Fitting a minibinder to a bacterial ferredoxin

A phenylalanine stood out on the helical face of our target, a bacterial ferredoxin, as the only aromatic residue at the binding site. Around it lay leucines and isoleucines, a few charged side chains and a short loop. All the structures and binding effects described here were computed, and none was measured.

The target's sequence: MQEQLVKISEKMFECQRVCNECFDACLKEDNVQMMAECIRLDRECADICAFASTAITRESALSTDLISLCATICQACGKECEKHEHDHCQRCAKVCLECAELCRNYA

The starting minibinder's sequence: MNLIEKYKGKNATLPELIDLLSDVLDHEAALRATDDPEEIKELKENIDFGKAESRKRMKIFMQ

Structure prediction before any mutation:
């Protein structure tokens, strides 16, 4: 597997981890309604990053399409999480925006 | 299972897209594991449909 694809898949794995952590942490906040968009995007980003990492590792013909999709979803998730000052949101935003950048630079 | 029938007319939500993508990966794995000409033909047909449908749904989602 290409070195660039290895780096992307490893970042996607990190991204799914922080997005799942942020998802769970947001649900424990006192004002869950304020976190609703962050929660929604965390779920989507975690799911697609976990799946895309698996697909890239298996050398699926869909890998390039999934990298493009991940760039879009990770960007949206990162920008939404960046709006919130909670530590878990800021950690998630950083990783998601890094993942989106790696995905954009691949294609 | 026949992917054409399973995914005909379905909504383009992310969970449904991931289900479809997962089924494609499973079919790709099955294709690598078989020497049966009939099974190979069926798997390729389903994989071709699944990839095309996946790309179609991805475009909707990325709008």
């Amino acid at each position: 597997m290409q070195e660039q694809l290895v780096k992307i898949s490893e970042k996607m794995f990190e991204c799914q981890r922080v997005c799942n952590e942020c998802f769970d942490a947001c649900l424990k906040e006192d004002n869950v309604q304020m976190m609703a968009e962050c929660i929604r995007l965390d779920r989507e980003c975690a799911d697609i990053c976990a799946f895309a990492s698996t697909a890239i590792t298996r050398e699926s013909a869909l890998s390039t399409d999934l990298i493009s999709l991940c760039a879009t979803i990770c960007q949206a998730c990162g920008k939404e999480c960046e709006k919130h000052e909670h530590d878990h949101c800021q950690r998630c935003a950083k990783v998601c925006l890094e993942c989106a950048e790696l995905c954009r630079n691949y294609a | 299972m026949n992917l054409i029938e399973k995914y005909k007319g379905k909504n383009a939500t992310l969970p449904e897209l991931i289900d479809l993508l997962s089924d494609v990966l499973d079919h790709e794995a099955a294709l690598r594991a078989t020497d049966d000409p009939e099974e190979i033909k069926e798997l390729k047909e389903n994989i071709d449909f699944g990839k095309a449908e996946s790309r179609k749904r991805m475009k909707i989602f990325m709008q």

The binder met the target with its second and third helices. On the second, Leu21 and Leu25 lay against that phenylalanine, Phe51, while Glu28 hydrogen-bonded to Ser60 in the target's loop. The third ran along the target from Ala61 to Leu69. Each variant carried one mutation and was compared with the working design, meaning the best design up to that point. Only mutations predicted to improve binding were kept.

We began with Ser22Phe, on the binder's second helix, where the serine only grazed the target's Phe51. According to the prediction, the mutation made the binder worse at holding the target. The variant could not be placed on the target with confidence, so its contacts remained unknown. A rigid ring may have been too bulky beside Phe51, but that was only a guess.

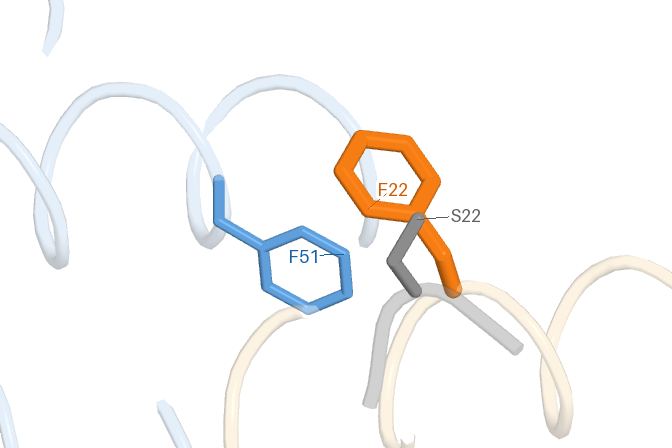
Ser22Phe beside the target's Phe51, with the old side chain in gray, the new one in orange and the target residue in blue. Throughout, dashed lines are the polar contacts of just the one model drawn; the discussion ignores those that don't recur across predictions.

Lys51Ile changed a lysine on the binder's third helix that rested against the target's Ala61 and Leu62. The variant's predicted affinity, set against the working design, came out ahead, and the mutation was kept. The isoleucine touched Leu62 alone, and farther along, the binder's Phe61 gained contact with the target's Leu69. A nonpolar side chain probably suited the greasy surface of Leu62 better than a charged one.

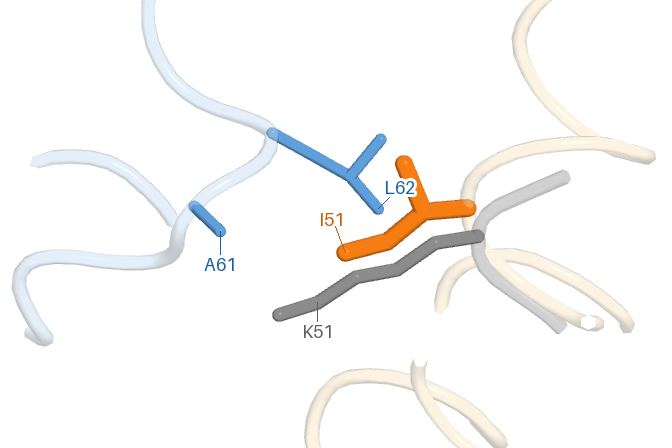
Lys51Ile with the target's Ala61 and Leu62.

Leu21Met replaced a second-helix leucine that sat against the target's Phe51 and Leu66. All told, this variant was predicted to bind much more strongly, and it became the working design. The methionine kept both partners and also reached the target's Leu62. Being longer, unbranched and more flexible than leucine, it likely filled the space among these hydrophobic residues more completely.

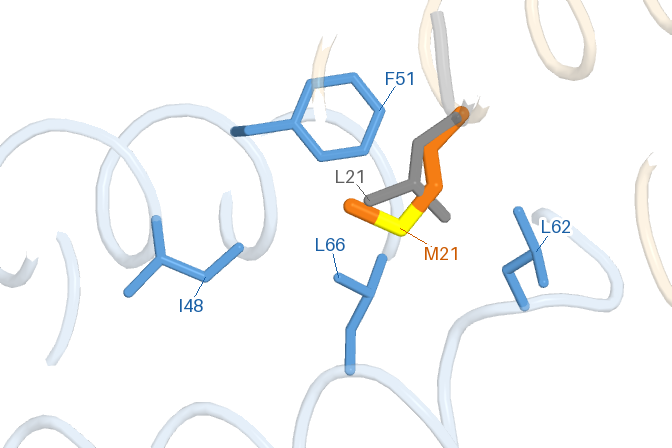
Leu21Met among the target's Ile48, Phe51, Leu62 and Leu66.

Ile4Ala shortened a side chain on the binder's first helix that had no lasting contact with the target. When it was introduced, we saw tighter computed binding, and the mutation was carried forward. The alanine did not engage the target either, so the contacts left the gain unexplained.

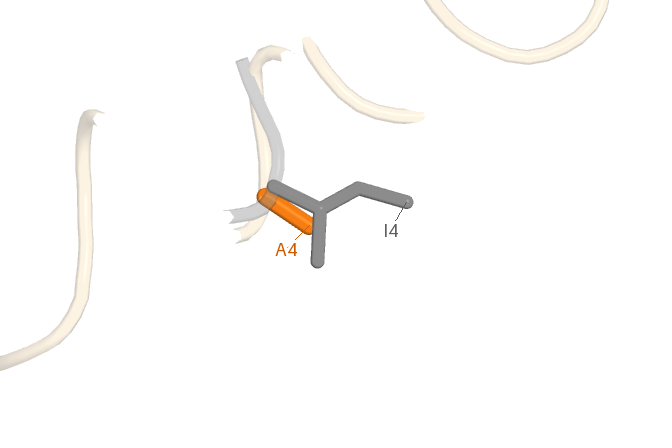
Ile4Ala, with no target residue near enough to draw.

Phe49Trp enlarged a third-helix ring that made no steady contact with the target. The prediction left the binder no better or worse at holding on. The tryptophan also stayed out of the interface. Elsewhere, the binder's Asp26 formed a salt bridge with the target's Arg58, without evident benefit.

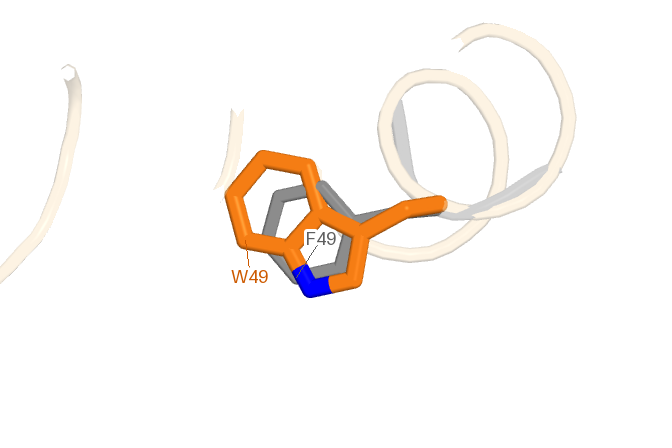
Phe49Trp, with no target residue within drawing range.

Asn11Gly removed a side chain from a binder loop, at a position outside the interface. In modelled affinity the variant came out ahead of the working design, and took its place. The glycine found no partner, although the binder's Ser22 settled against the target's Phe51 and the binder's Met58 left the target's Leu66. Glycine allows unusual backbone angles, so it may have eased the loop and let the helices sit a little differently.

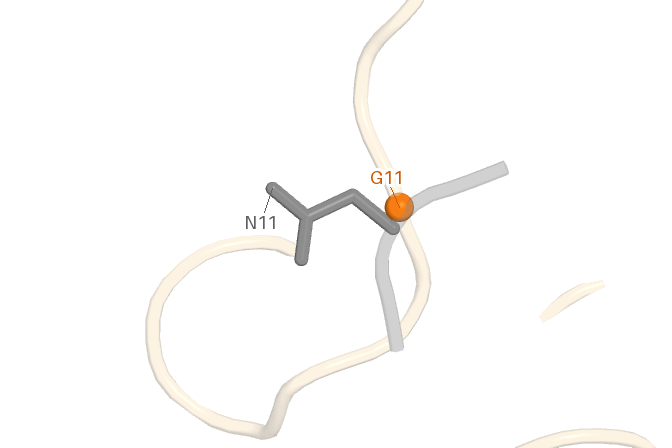
Asn11Gly, with no target residue close enough to show.

Ser54Arg put a long, positive side chain on the third helix, where serine had just brushed the target's Leu62. Overall, the variant was predicted to bind far more weakly. The arginine did form a salt bridge with the target's Asp65. However, the binder's Leu14 and Ile18 both lost the target's Ile48, and its Leu25 lost a backbone hydrogen bond to the target's Arg58. Making room for arginine seemed to have displaced the second helix, at a cost the new charge pair could not repay.

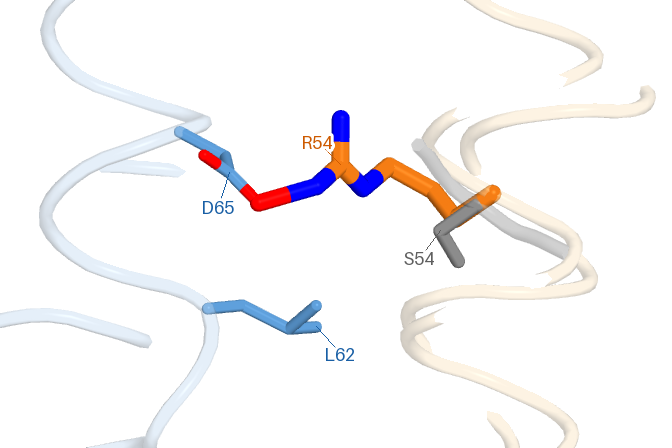
Ser54Arg with the target's Leu62 and Asp65.

Met58Arg came a turn along the same helix, where methionine lay against the target's Asp65 and Leu69. With it in place, we saw computed binding hold steady. The arginine kept Leu69 and hydrogen-bonded to the backbone of Asp65, while the binder's Phe61 and Met62 both came away from Leu69. The polar gain and the nonpolar losses may have cancelled.

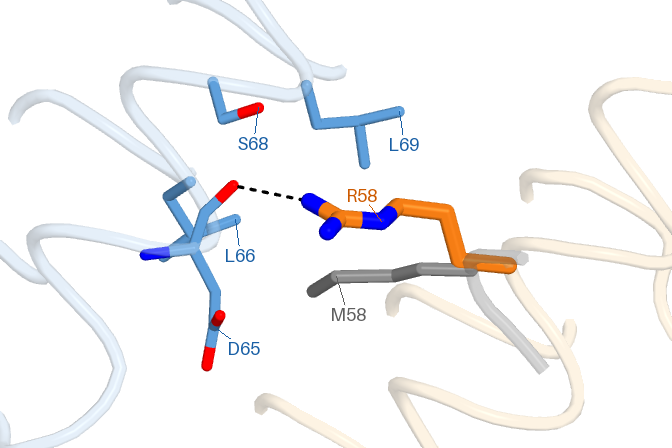
Met58Arg with the target's Asp65, Leu66, Ser68 and Leu69.

Ser22Glu returned to the binder's Ser22, which now rested on the target's Phe51. By the prediction, it neither helped nor harmed the binder's hold. The glutamate leaned on the same ring. Unlike the phenylalanine tried here earlier, it was slim and flexible, and could perhaps turn its charged tip toward water.

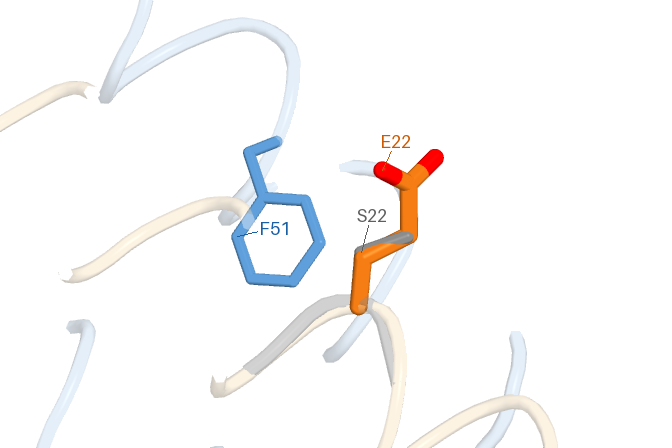
Ser22Glu beside the target's Phe51.

Val24Phe placed a ring on the second helix, where valine touched the target's Leu62. The expected affinity, set against the working design, came out even. The phenylalanine kept Leu62, and the binder's Ser54 and Met58 picked up the target's Leu62 and Leu66, respectively. Meanwhile the binder's Ser22 lost the target's Phe51, and its Leu25 lost both packing and hydrogen bonding with the target's Arg58. It looked like an even trade.

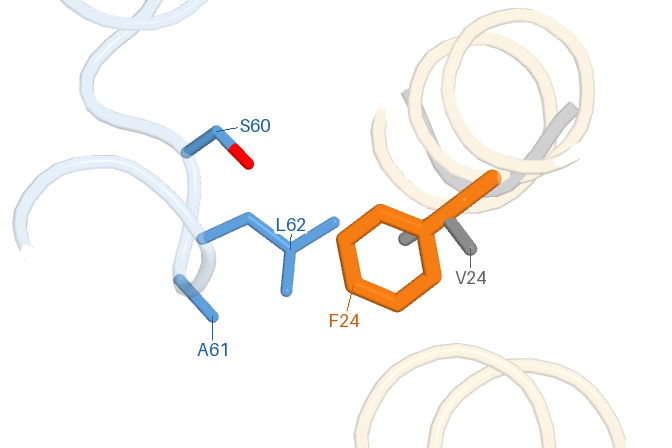
Val24Phe with the target's Ser60, Ala61 and Leu62.

Ala12Met lengthened a binder loop residue that had no regular partner on the target. On balance, the variant bound more weakly in the prediction. The methionine found no partner either, and the binder's Met58 regained the target's Leu66. Nothing in these contacts accounted for the decline.

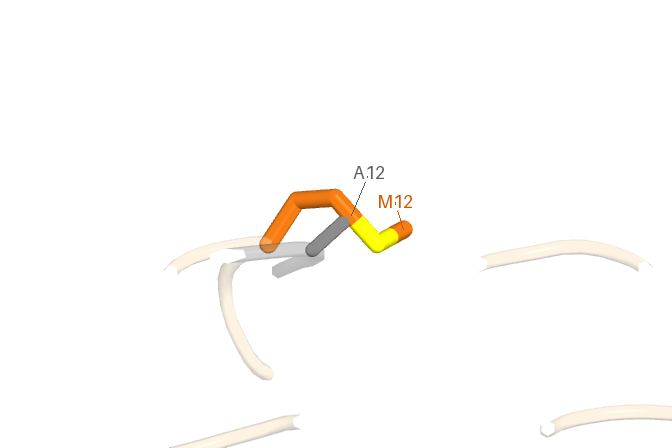
Ala12Met, with no target residue near enough to appear.

Phe61Ile took away a third-helix ring that lay across the target's Leu69 and Ile73. On introducing it, we saw steady modelled binding. The isoleucine only skimmed Leu69, while the binder's Met58 gained the target's Leu66 and the binder's Ser22 slipped off the target's Phe51. The ring's contacts at this edge of the interface were apparently dispensable.

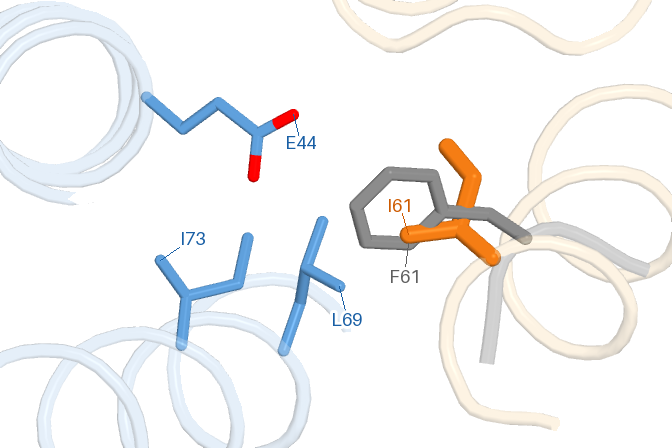
Phe61Ile with the target's Glu44, Leu69 and Ile73.

Met1Gln altered the binder's first residue, which had no sustained contact with the target. According to the prediction, the binder held on no better or worse. The glutamine was equally uninvolved, as seemed reasonable for a chain end outside the interface.

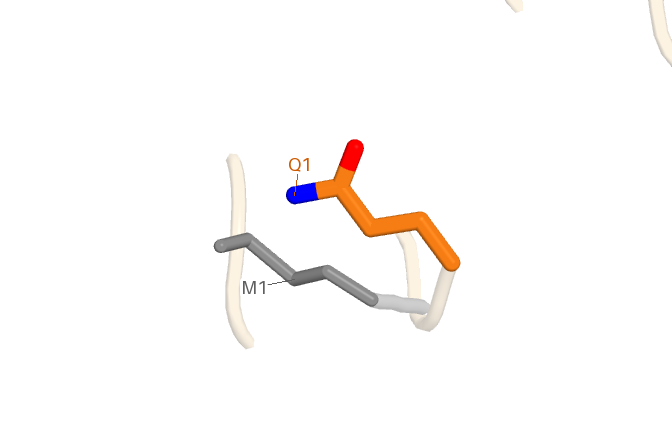
Met1Gln, with no target residue in drawing range.

Val24Trp put the largest aromatic side chain in place of the binder valine that touched the target's Leu62. Its computed affinity came out far behind that of the working design. The tryptophan reached the target's Ser60 as well as Leu62, and the binder's Arg55 and Met58 gained contacts. But the binder's Ile18 and Ser22 lost the target's Phe51, and its Leu25 lost the backbone hydrogen bond to the target's Arg58. Phenylalanine here had cost that bond too without a net penalty, so the likelier problem was the larger ring levering more of the helix off Phe51.

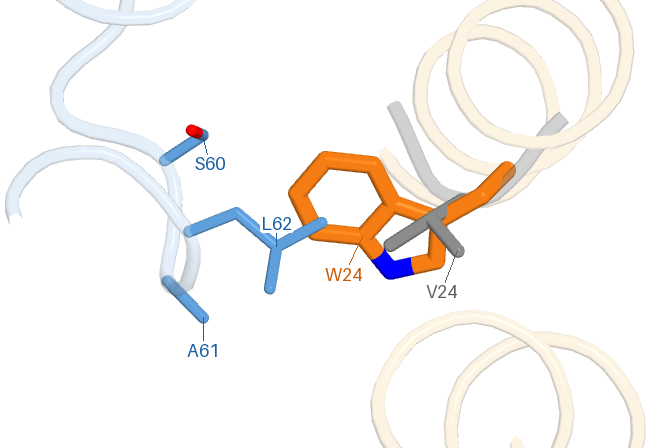
Val24Trp with the target's Ser60, Ala61 and Leu62.

Leu25Phe changed a second-helix leucine that touched the target's Phe51, Ala55, Arg58 and Ser60. All told, the variant was expected to bind more weakly. The ring kept the backbone hydrogen bond to Arg58, but traded packing there for the target's Leu62 and Leu66. Despite further gains nearby, the binder's Ile18 lost the target's Asp47 and Ile48, and its Met58 lost the target's Leu69. Extra bulk here probably disturbed the fit farther along both helices.

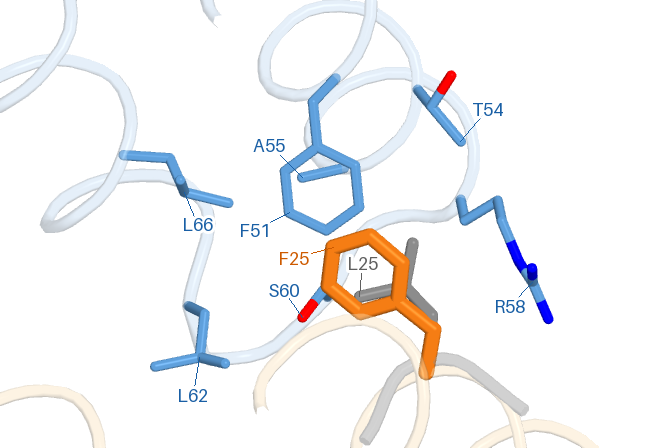
Leu25Phe among the target's Phe51, Ala55, Arg58, Ser60, Leu62 and Leu66.

Ile51Leu moved the branch point of the binder side chain that rested on the target's Leu62. With this mutation, we saw predicted binding stay level. The leucine touched the target's Ala61 as well as Leu62, and the binder's Met58 regained the target's Leu66. Nonpolar character seemed to matter more here than exact shape, and the isoleucine stayed.

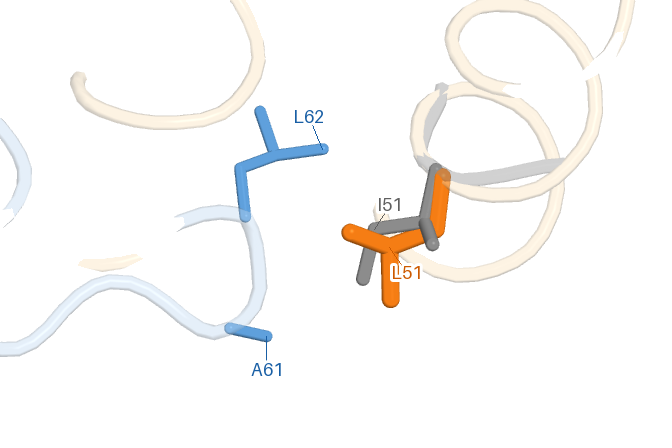
Ile51Leu with the target's Ala61 and Leu62.

Arg55Lys replaced a third-helix arginine that lay against the target's Asp65 and formed a salt bridge with it. The prediction had the binder holding the target about as well as before. The lysine still touched Asp65 but made no bridge, suggesting that the bridge had contributed little.

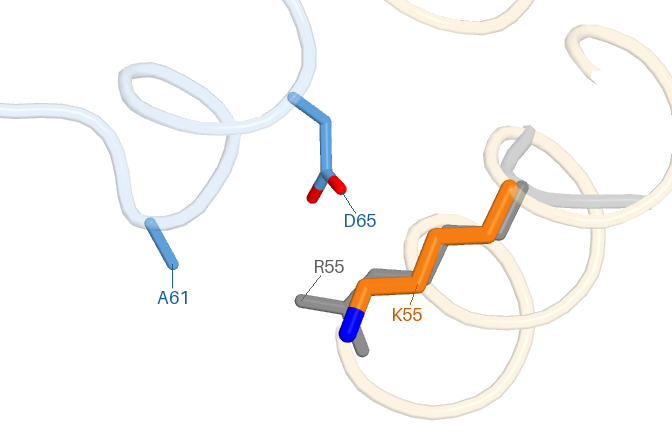
Arg55Lys with the target's Ala61 and Asp65.

Arg55Glu reversed the charge of that same binder residue, the partner of the target's Asp65. Against the working design, the modelled affinity came out even. The glutamate stayed against Asp65, although this brought like charges close together. Surrounding water may have screened both attraction and repulsion at this spot.

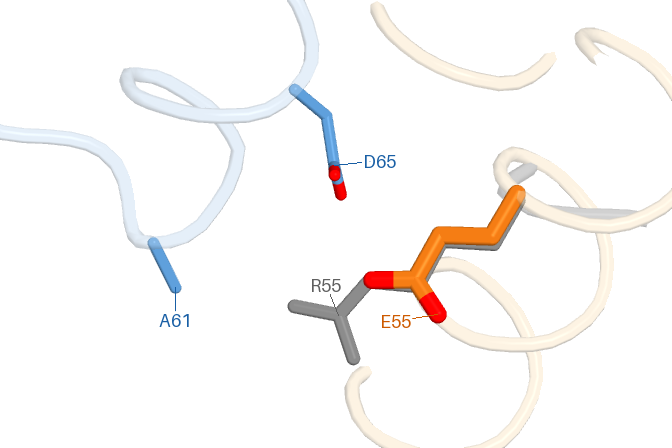
Arg55Glu with the target's Ala61 and Asp65.

Lys41Ala trimmed a third-helix lysine that had no consistent contact with the target. Taken as a whole, the variant was computed to bind no differently. The alanine also stayed clear of the interface, and the binder's Ile18 lost the target's Ile48 without apparent cost.

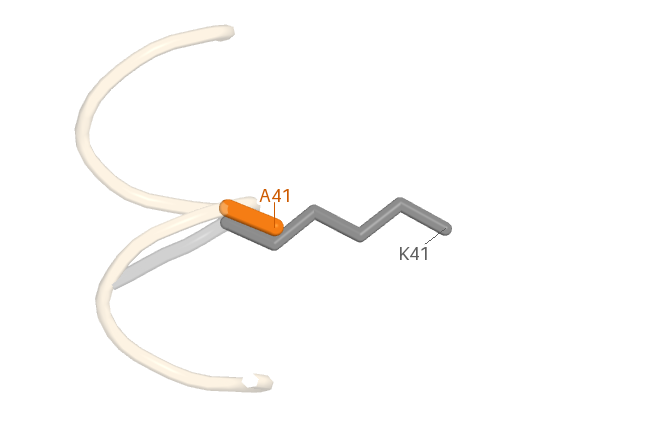
Lys41Ala, with no target residue close enough to draw.

The best design overall combined Ile4Ala, Asn11Gly, Leu21Met and Lys51Ile. It was predicted to bind far better than the starting design, and its interface was modelled with confidence.

Its sequence: MNLAEKYKGKGATLPELIDLMSDVLDHEAALRATDDPEEIKELKENIDFGIAESRKRMKIFMQ

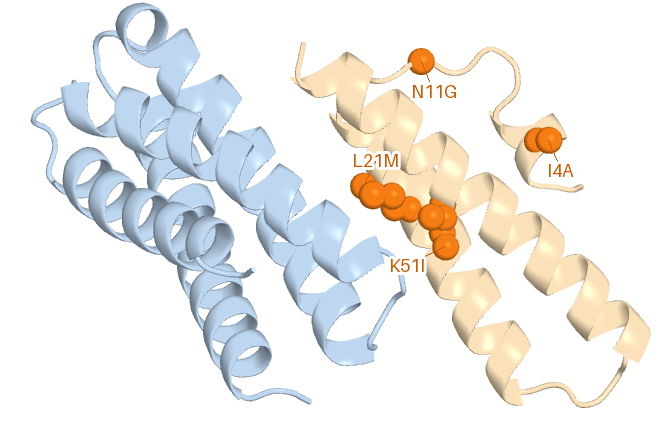
The whole final complex, with the target in pale blue, the binder in pale orange and the side chains that differ from the start as orange spheres.

So what did this target want from a binder? The predictions favored nonpolar side chains of moderate size over the target's Phe51, Leu62 and Leu66. On the binder, that meant methionine at 21 above all, with leucine at 25, valine at 24, where phenylalanine was tolerated, and isoleucine or leucine at 51. The binder's Leu14 and Ile18 extended the interface over the target's Ile48, and its Glu28 hydrogen-bonded to the target's loop, although these positions were never varied. Away from the interface, the predictions preferred alanine at binder positions 4 and 12 and glycine at 11, for reasons the contacts did not settle.

Binder positions 55, 58 and 61 accepted the replacements tried, and pairing a positive charge with the target's Asp65 brought no predicted advantage. What the predictions advised against was excess bulk around the hydrophobic center: phenylalanine at binder position 22 or 25, tryptophan at 24 and arginine at 54. They favored side chains that filled the available space while leaving the binder's second helix seated along the target's Ile48 and Phe51.